# Fitting a nanobody to a halobacterial output domain

The site on this halobacterial output domain-containing protein posed a mixed chemical problem: hydrophobic side chains lay among acidic ones, beside a strand with backbone groups available for hydrogen bonding. All structures and binding effects described here were computed, and none was measured.

Target: MVGGELQVSEGVVRAVARRTHRDETELPPLYDQIDPGALDSLINGMTDGEVSFAYAGCDITVGSDGSVHVGDRRTVGPGSVPASGD

Starting nanobody: EVQLVESGGGLVQAGGSLRLSCAASGFLYRNDVPYWYRQAPGKEREWVAAILQETVYAYADSVKGRFTISRDNSKNTVYLQMNSLKPEDTAVYYCNVARRRGGDDYENYWGQGTQVTVSS

Predicted starting complex, target first:
């Protein structure tokens, strides 16, 4: 297992791949935009709140519990659900 | 290697605004992670906000929508804009920068803090 396989950063890539019906290899590498270890460390140190960013044409929200939500770029606000399945 | 100095604290009425600055004496690397923390009297230090590489923003629930973290790499400075301040925001605010040293090992640099007091 490469370090970070169970980490939030890898979960983001997998969730986007699933949401957009692409292989992970078809997505821009997350590490070109964000240090995945830094993202993981940030989430691990949070007691509440959330992290927000854009990636691969999607709006990403990650909760302090590590949960990953993927929406369209026009989705705003906590708990928003995209028009089609998650 | 990096010294952090916070400024911009003070006394403000509820509903007011303050802008905190955190000036770094050394270089802030692109992958350094700035955080703001605060500690109210009698409470544990709590996380407030973080920014990764100017594109990823994180906020605690209690400040989301009111506080904005930013960084200016040309000035090696991190900011916290605090709007709609409430008495419960009263605390010493600390700047922290986390720097990866290797693998999962991070070194943390801390400022000495700046007092923010919000009167009702």
């Amino acid at each position: 297992m490469v370090g970070g396989e169970l980490q939030v950063s890898e979960g983001v890539v997998r969730a986007v791949a699933r949401r957009t019906h692409r292989d992970e290899t078809e997505l821009p590498p997350l590490y070109d935009q964000i240090d995945p270890g830094a993202l993981d460390s940030l989430i691990n140190g949070m007691t509440d709140g959330e992290v927000s960013f854009a990636y691969a044409g999607c709006d990403i929200t990650v909760g302090s519990d590590g949960s990953v939500h993927v929406g369209d770029r026009r989705t705003v606000g906590p708990g928003s659900v995209p028009a089609s399945g998650d | 290697e990096v010294q952090l100095v916070e400024s911009g604290g003070g006394l403000v009425q509820a509903g007011g605004s303050l802008r905190l600055s955190c000036a770094a004496s050394g270089f802030l690397y692109r992958n350094d992670v700035p955080y703001w923390y605060r500690q109210a009297p009698g409470k544990e230090r709590e996380w407030v906000a973080a920014i990764l590489q100017e594109t990823v923003y994180a906020y605690a629930d209690s400040v989301k929508g009111r506080f904005t973290i930013s960084r200016d790499n040309s000035k090696n400075t991190v900011y916290l804009q605090m709007n709609s301040l409430k008495p419960e925001d009263t605390a010493v605010y600390y700047c922290n920068v986390a720097r990866r040293r290797g693998g999962d090992d991070y070194e943390n640099y801390w400022g000495q803090g700046t007092q923010v007091t919000v009167s009702s």

Numbering is sequential along each chain. Residues belong to the nanobody unless identified as the target's. Each design was built on, and compared with, the best so far, called the baseline.

## CDR2 and the strand edge

With p.Asn31Tyr, p.Val33Phe, p.Tyr59Lys and p.Tyr106Phe, the starting nanobody was predicted to bind far less strongly. Tyr59 had paired its backbone with target Glu50. Lysine might have suited that acidic neighbour, but no reliable complex emerged to show it.

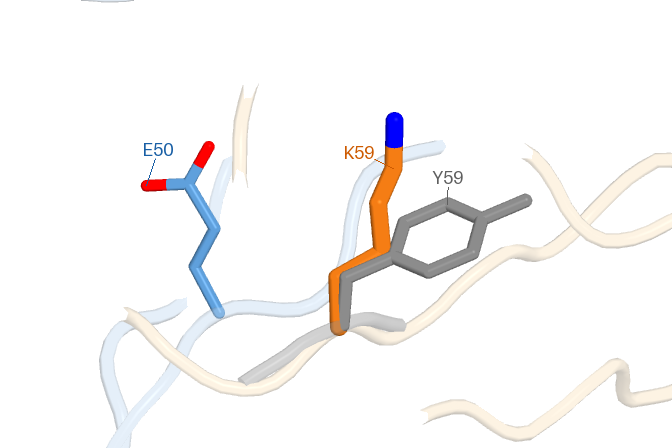
The p.Tyr59Lys mutation beside target Glu50, with the old side chain gray, the new one orange and the target blue. Throughout, dashed lines are the polar contacts of just the one model drawn; the discussion ignores those that don't recur across predictions.

Following p.Ala50Val, p.Tyr57Asn, p.Tyr59Lys and p.Tyr106Met, predicted binding was greatly reduced. Ala50 had rested against target Leu42, and Tyr57 had paired its backbone with target Ser52. The docking became uncertain, leaving the cause unresolved.

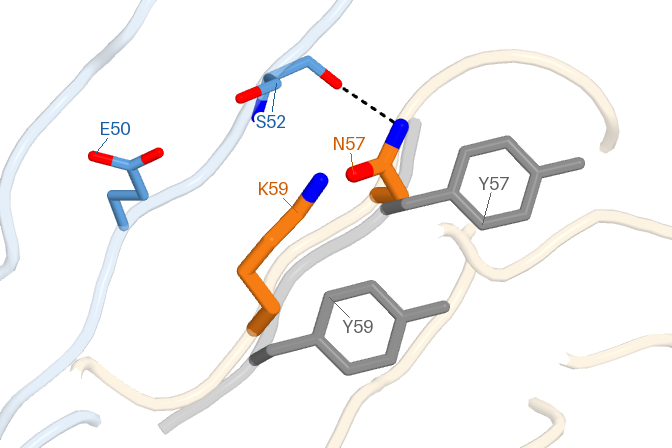
The p.Tyr57Asn and p.Tyr59Lys mutations near target Glu50 and Ser52.

Combining p.Asn31Met, p.Ala50Thr, p.Leu52Tyr and p.Tyr57Arg appeared to compromise modelled binding severely. Leu52 had fitted against target Ala38 and Leu39. Larger side chains at 50 and 52 may have crowded this patch, though no dependable structure was obtained.

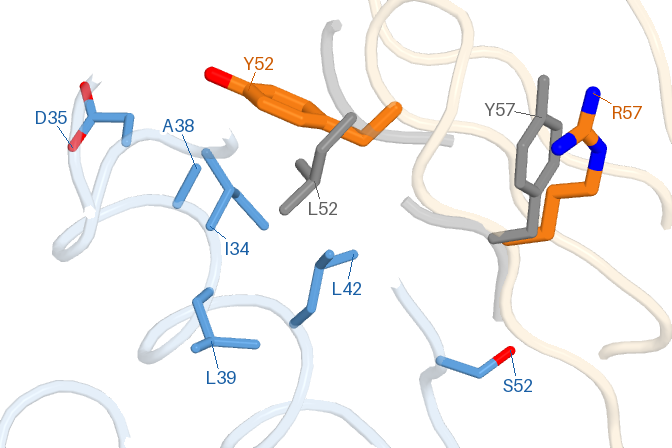
The p.Leu52Tyr and p.Tyr57Arg mutations near target Ala38, Leu39 and Ser52.

Carrying p.Ala50Val, p.Tyr57Glu and p.Tyr106Arg, the nanobody was expected to bind much more weakly. Its placement was again unclear. Glutamate added negative charge near an acidic surface, a possible liability. The starting sequence remained the baseline.

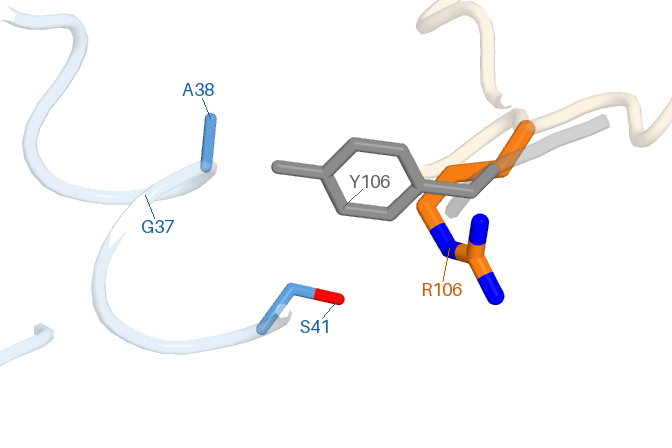
The p.Tyr106Arg mutation, overlaid on the baseline pose, near target Gly37, Ala38 and Ser41.

## The helix face

After p.Val33Ile, p.Tyr57Leu and p.Tyr106Trp, predicted binding was enhanced, and this design became the baseline. Val33 and Tyr106 had only grazed the target helix. Now Ile33 in CDR1 met target Ala38, and Trp106 in CDR3 covered target Ala38 and Ser41. The larger side chains plausibly filled space above these small residues, while Leu57 preserved the backbone pairing.

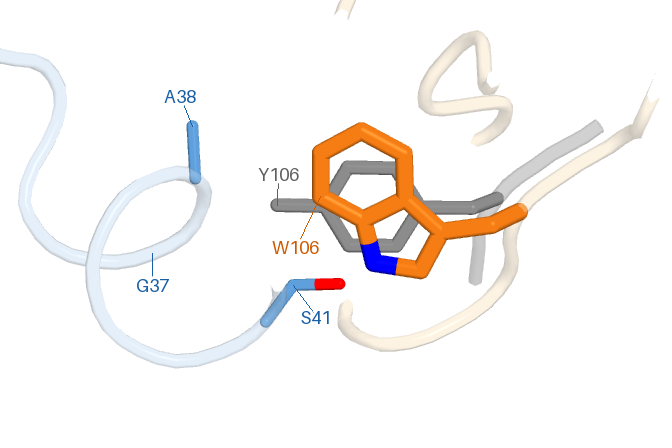
The p.Tyr106Trp mutation beside target Gly37, Ala38 and Ser41.

Together, p.Ile33Val, p.Ala50Pro and p.Val56Leu appeared to impair modelled binding. Leu56 extended its reach from target Ile34 and Phe53 to target Leu42 and Val51. However, Leu52 left target Leu39, and Gln53 lost its hydrogen bonds to the target backbone. Extra packing may have come at the cost of the neighbours' fit.

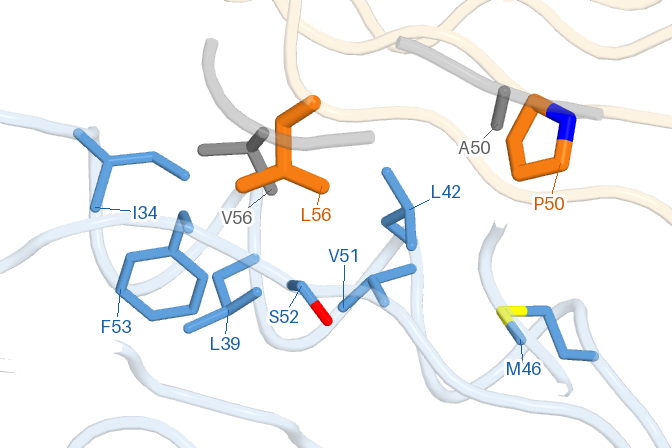
The p.Val56Leu and p.Ala50Pro mutations near target Ile34, Leu42, Val51 and Phe53.

Given p.Asn31Thr, p.Gln53Gly, p.Leu57Lys and p.Trp106Tyr, the nanobody was predicted to bind less strongly. Position 31 lost touch with target Asp35, glycine removed Gln53's hydrogen bonds, and Tyr106 merely brushed the helix that tryptophan had covered. Any of these losses could have contributed.

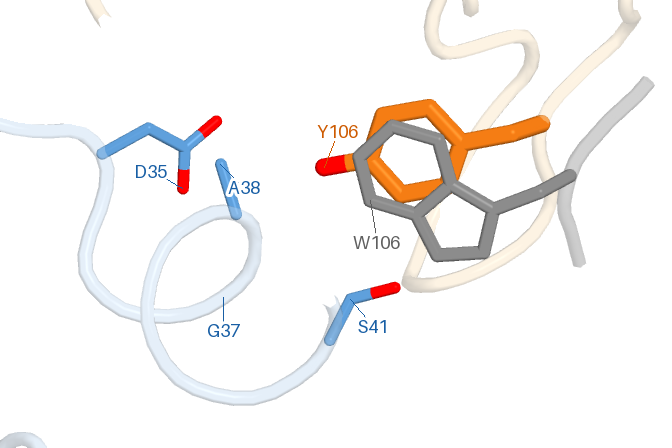
The p.Trp106Tyr mutation near target Asp35, Gly37, Ala38 and Ser41.

Following p.Asn31Thr, p.Leu52Val and p.Tyr59Thr, computed binding fell sharply, and the nanobody had no well-defined position. Valine may have been too short to replace leucine against target Ala38 and Leu39, but it was not tested alone.

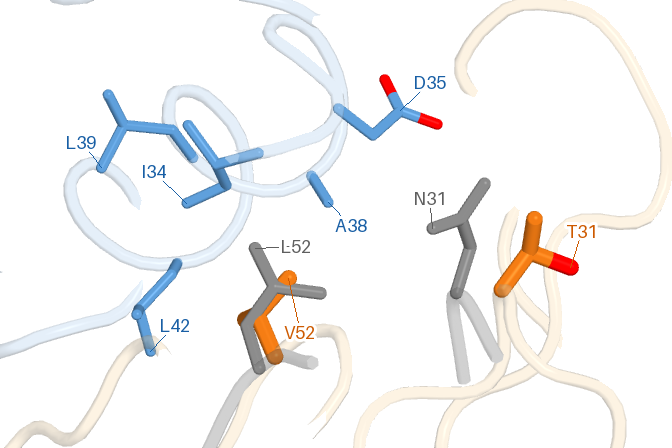
The p.Leu52Val and p.Asn31Thr mutations near target Asp35, Ala38 and Leu39.

The mutations p.Arg30Lys, p.Asn31Leu and p.Leu52Phe appeared to weaken modelled binding. Phe52 lay against target Asp35 and Ala38 but missed target Leu39, suggesting that the flat ring fitted less well. Lys30 dropped arginine's hydrogen bond to the backbone of target Gln33, and Leu31 made no lasting contact.

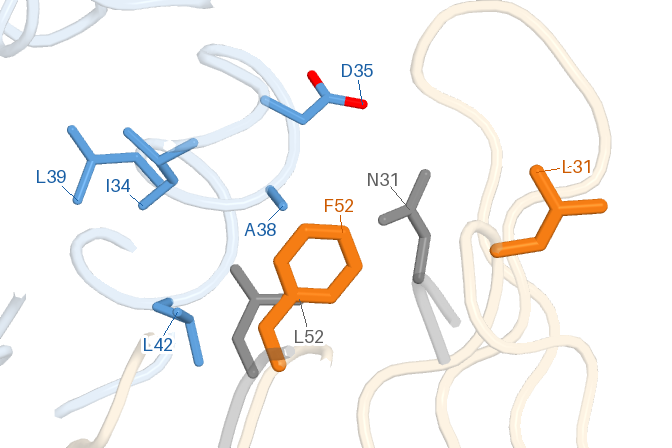
The p.Leu52Phe and p.Asn31Leu mutations near target Asp35, Ala38 and Leu39.

## The loops around target Asp35

With p.Asn31Ser, p.Pro34Ile and p.Asp104Gly, the nanobody was predicted to bind more strongly, and all three were carried forward. Ser31 stayed against target Asp35, while positions 34 and 104 made no persistent contact before or after. Arg30 gained hydrogen bonds to the backbone of target Tyr31 and Asp32. Loop adjustment or reduced negative charge might explain the gain.

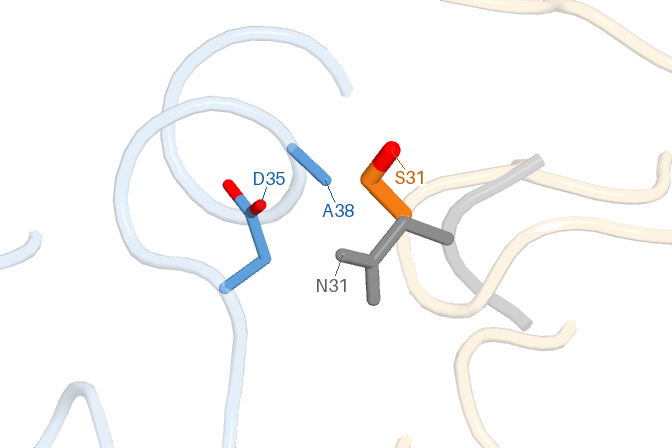
The p.Asn31Ser mutation beside target Asp35 and Ala38.

After p.Leu28Ile, p.Leu57Thr and p.Asp105Ile, predicted binding was essentially unaltered, so the baseline stood. Positions 28 and 105 remained without stable contacts, and Thr57 kept the backbone bond to target Ser52. Removing an aspartate thus did not guarantee improvement.

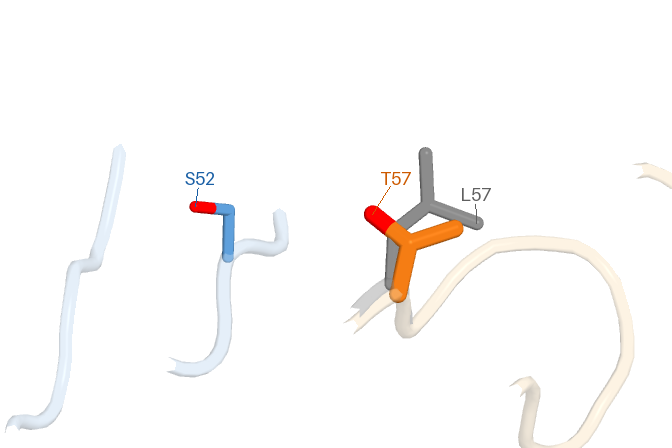
The p.Leu57Thr mutation opposite target Ser52.

Introducing p.Leu52Glu, p.Leu57Phe and p.Arg100Gln appeared to compromise modelled binding heavily. Glu52 scarcely reached the hydrophobic patch and brought negative charge near target Asp35. Arg100's salt bridge to that aspartate became a hydrogen bond from neutral glutamine. Both changes probably suited the site poorly; Phe57 retained the strand pairing.

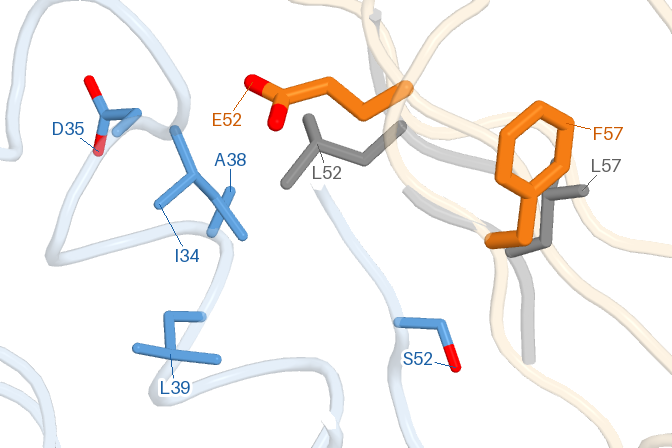
The p.Leu52Glu and p.Leu57Phe mutations near target Asp35, Ala38, Leu39 and Ser52.

## Between helix and strand

Bearing p.Val56Thr, p.Ala58Leu and p.Arg100Lys, the nanobody was expected to bind far less strongly. No trustworthy arrangement was found. Threonine may have been too polar for target Ile34 and Phe53, or leucine too bulky where Ala58 had met target Leu42 and Val51.

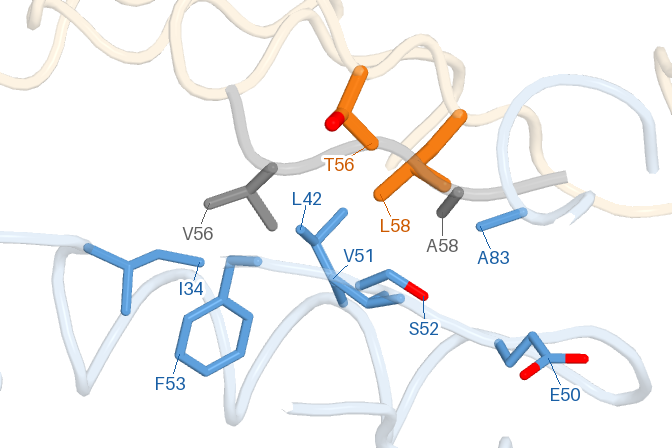
The p.Ala58Leu and p.Val56Thr mutations near target Ile34, Leu42, Val51 and Phe53.

Following p.Arg30Met, p.Leu52Thr and p.Tyr59Asn, predicted binding was greatly reduced. Methionine could not supply Arg30's hydrogen bonds, and the short, polar Thr52 gave up leucine's packing. Asn59 still paired with target Glu50, making the other two mutations likelier causes.

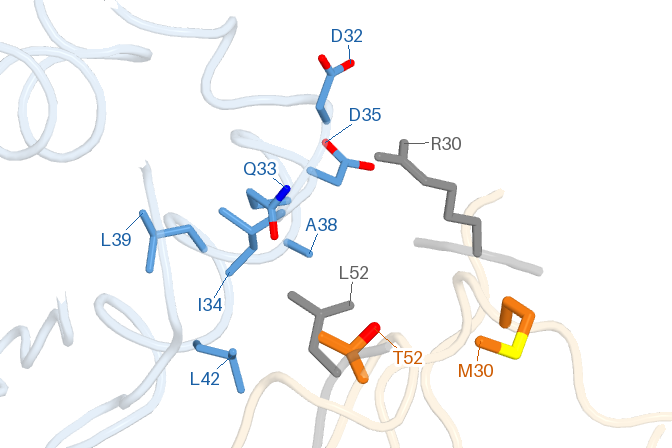
The p.Leu52Thr and p.Arg30Met mutations near target Asp32, Gln33, Ala38 and Leu39.

The set p.Gln53Gly, p.Leu57Thr, p.Ala58Gly and p.Glu107Arg appeared to boost modelled binding and became the baseline. Both glycines surrendered contacts, yet Ile33 reached target Ser41, and Arg30 and framework Trp47 bonded to the backbone of target Gln33 and Asp48, respectively. The nanobody may have settled differently, and Arg107, without direct contact, may have complemented the target's charge. Since p.Gln53Gly had also appeared in a design predicted to be weaker, Gln53's bonds were evidently dispensable in at least this context.

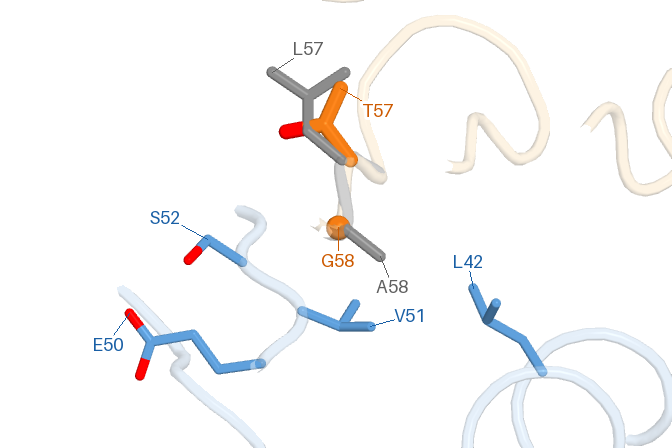
The p.Leu57Thr and p.Ala58Gly mutations near target Leu42, Glu50, Val51 and Ser52.

With p.Tyr35Ile, p.Gly58Ala and p.Tyr59Thr, the nanobody was predicted to bind less strongly. Ile35 lost tyrosine's contact with target Leu42. Ala58 touched target Met46 and Val51, and Thr59 kept the strand pairing, but the contacts just gained by Arg30, Ile33 and Trp47 disappeared, suggesting a shift in fit.

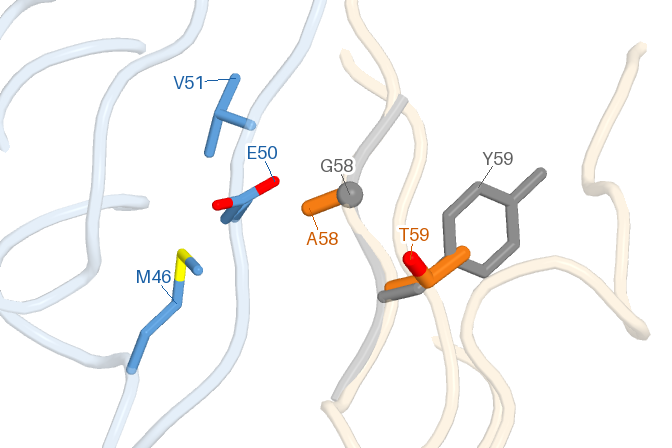
The p.Gly58Ala and p.Tyr59Thr mutations near target Met46, Glu50 and Val51.

## The whole interface

The best design carried p.Asn31Ser, p.Val33Ile, p.Pro34Ile, p.Gln53Gly, p.Tyr57Thr, p.Ala58Gly, p.Asp104Gly, p.Tyr106Trp and p.Glu107Arg. It had a confidently modelled interface and was predicted to bind far better than the start.

Final nanobody: EVQLVESGGGLVQAGGSLRLSCAASGFLYRSDIIYWYRQAPGKEREWVAAILGETVTGYADSVKGRFTISRDNSKNTVYLQMNSLKPEDTAVYYCNVARRRGGGDWRNYWGQGTQVTVSS

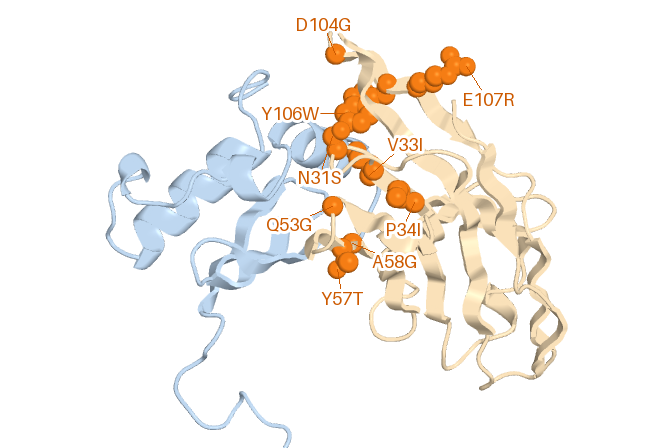
The final complex, with the target pale blue, the nanobody pale orange and side chains differing from the start as orange spheres.

Because mutations always came in groups, individual preferences remain inferences. The predictions favored a fitted hydrophobic core: Leu52 against target Ile34, Ala38 and Leu39, Val56 against target Ile34 and Phe53, and Ile33, Tyr35 and Trp106 over the helix. Positions 57 and 59 paired with target Ser52 and Glu50 through backbone; 57 accepted leucine or threonine, while the best designs kept Tyr59.

Around this core, the predictions favored Arg30 bonding to the target backbone, Trp47 against target Met46 and Asp48, and salt bridges from Arg100 to target Asp35 and from Lys64 to target Glu50. They argued against replacing Leu52, Arg30 or Arg100, enlarging the small residues at 50 and 58, and bringing negative charge toward this acidic site.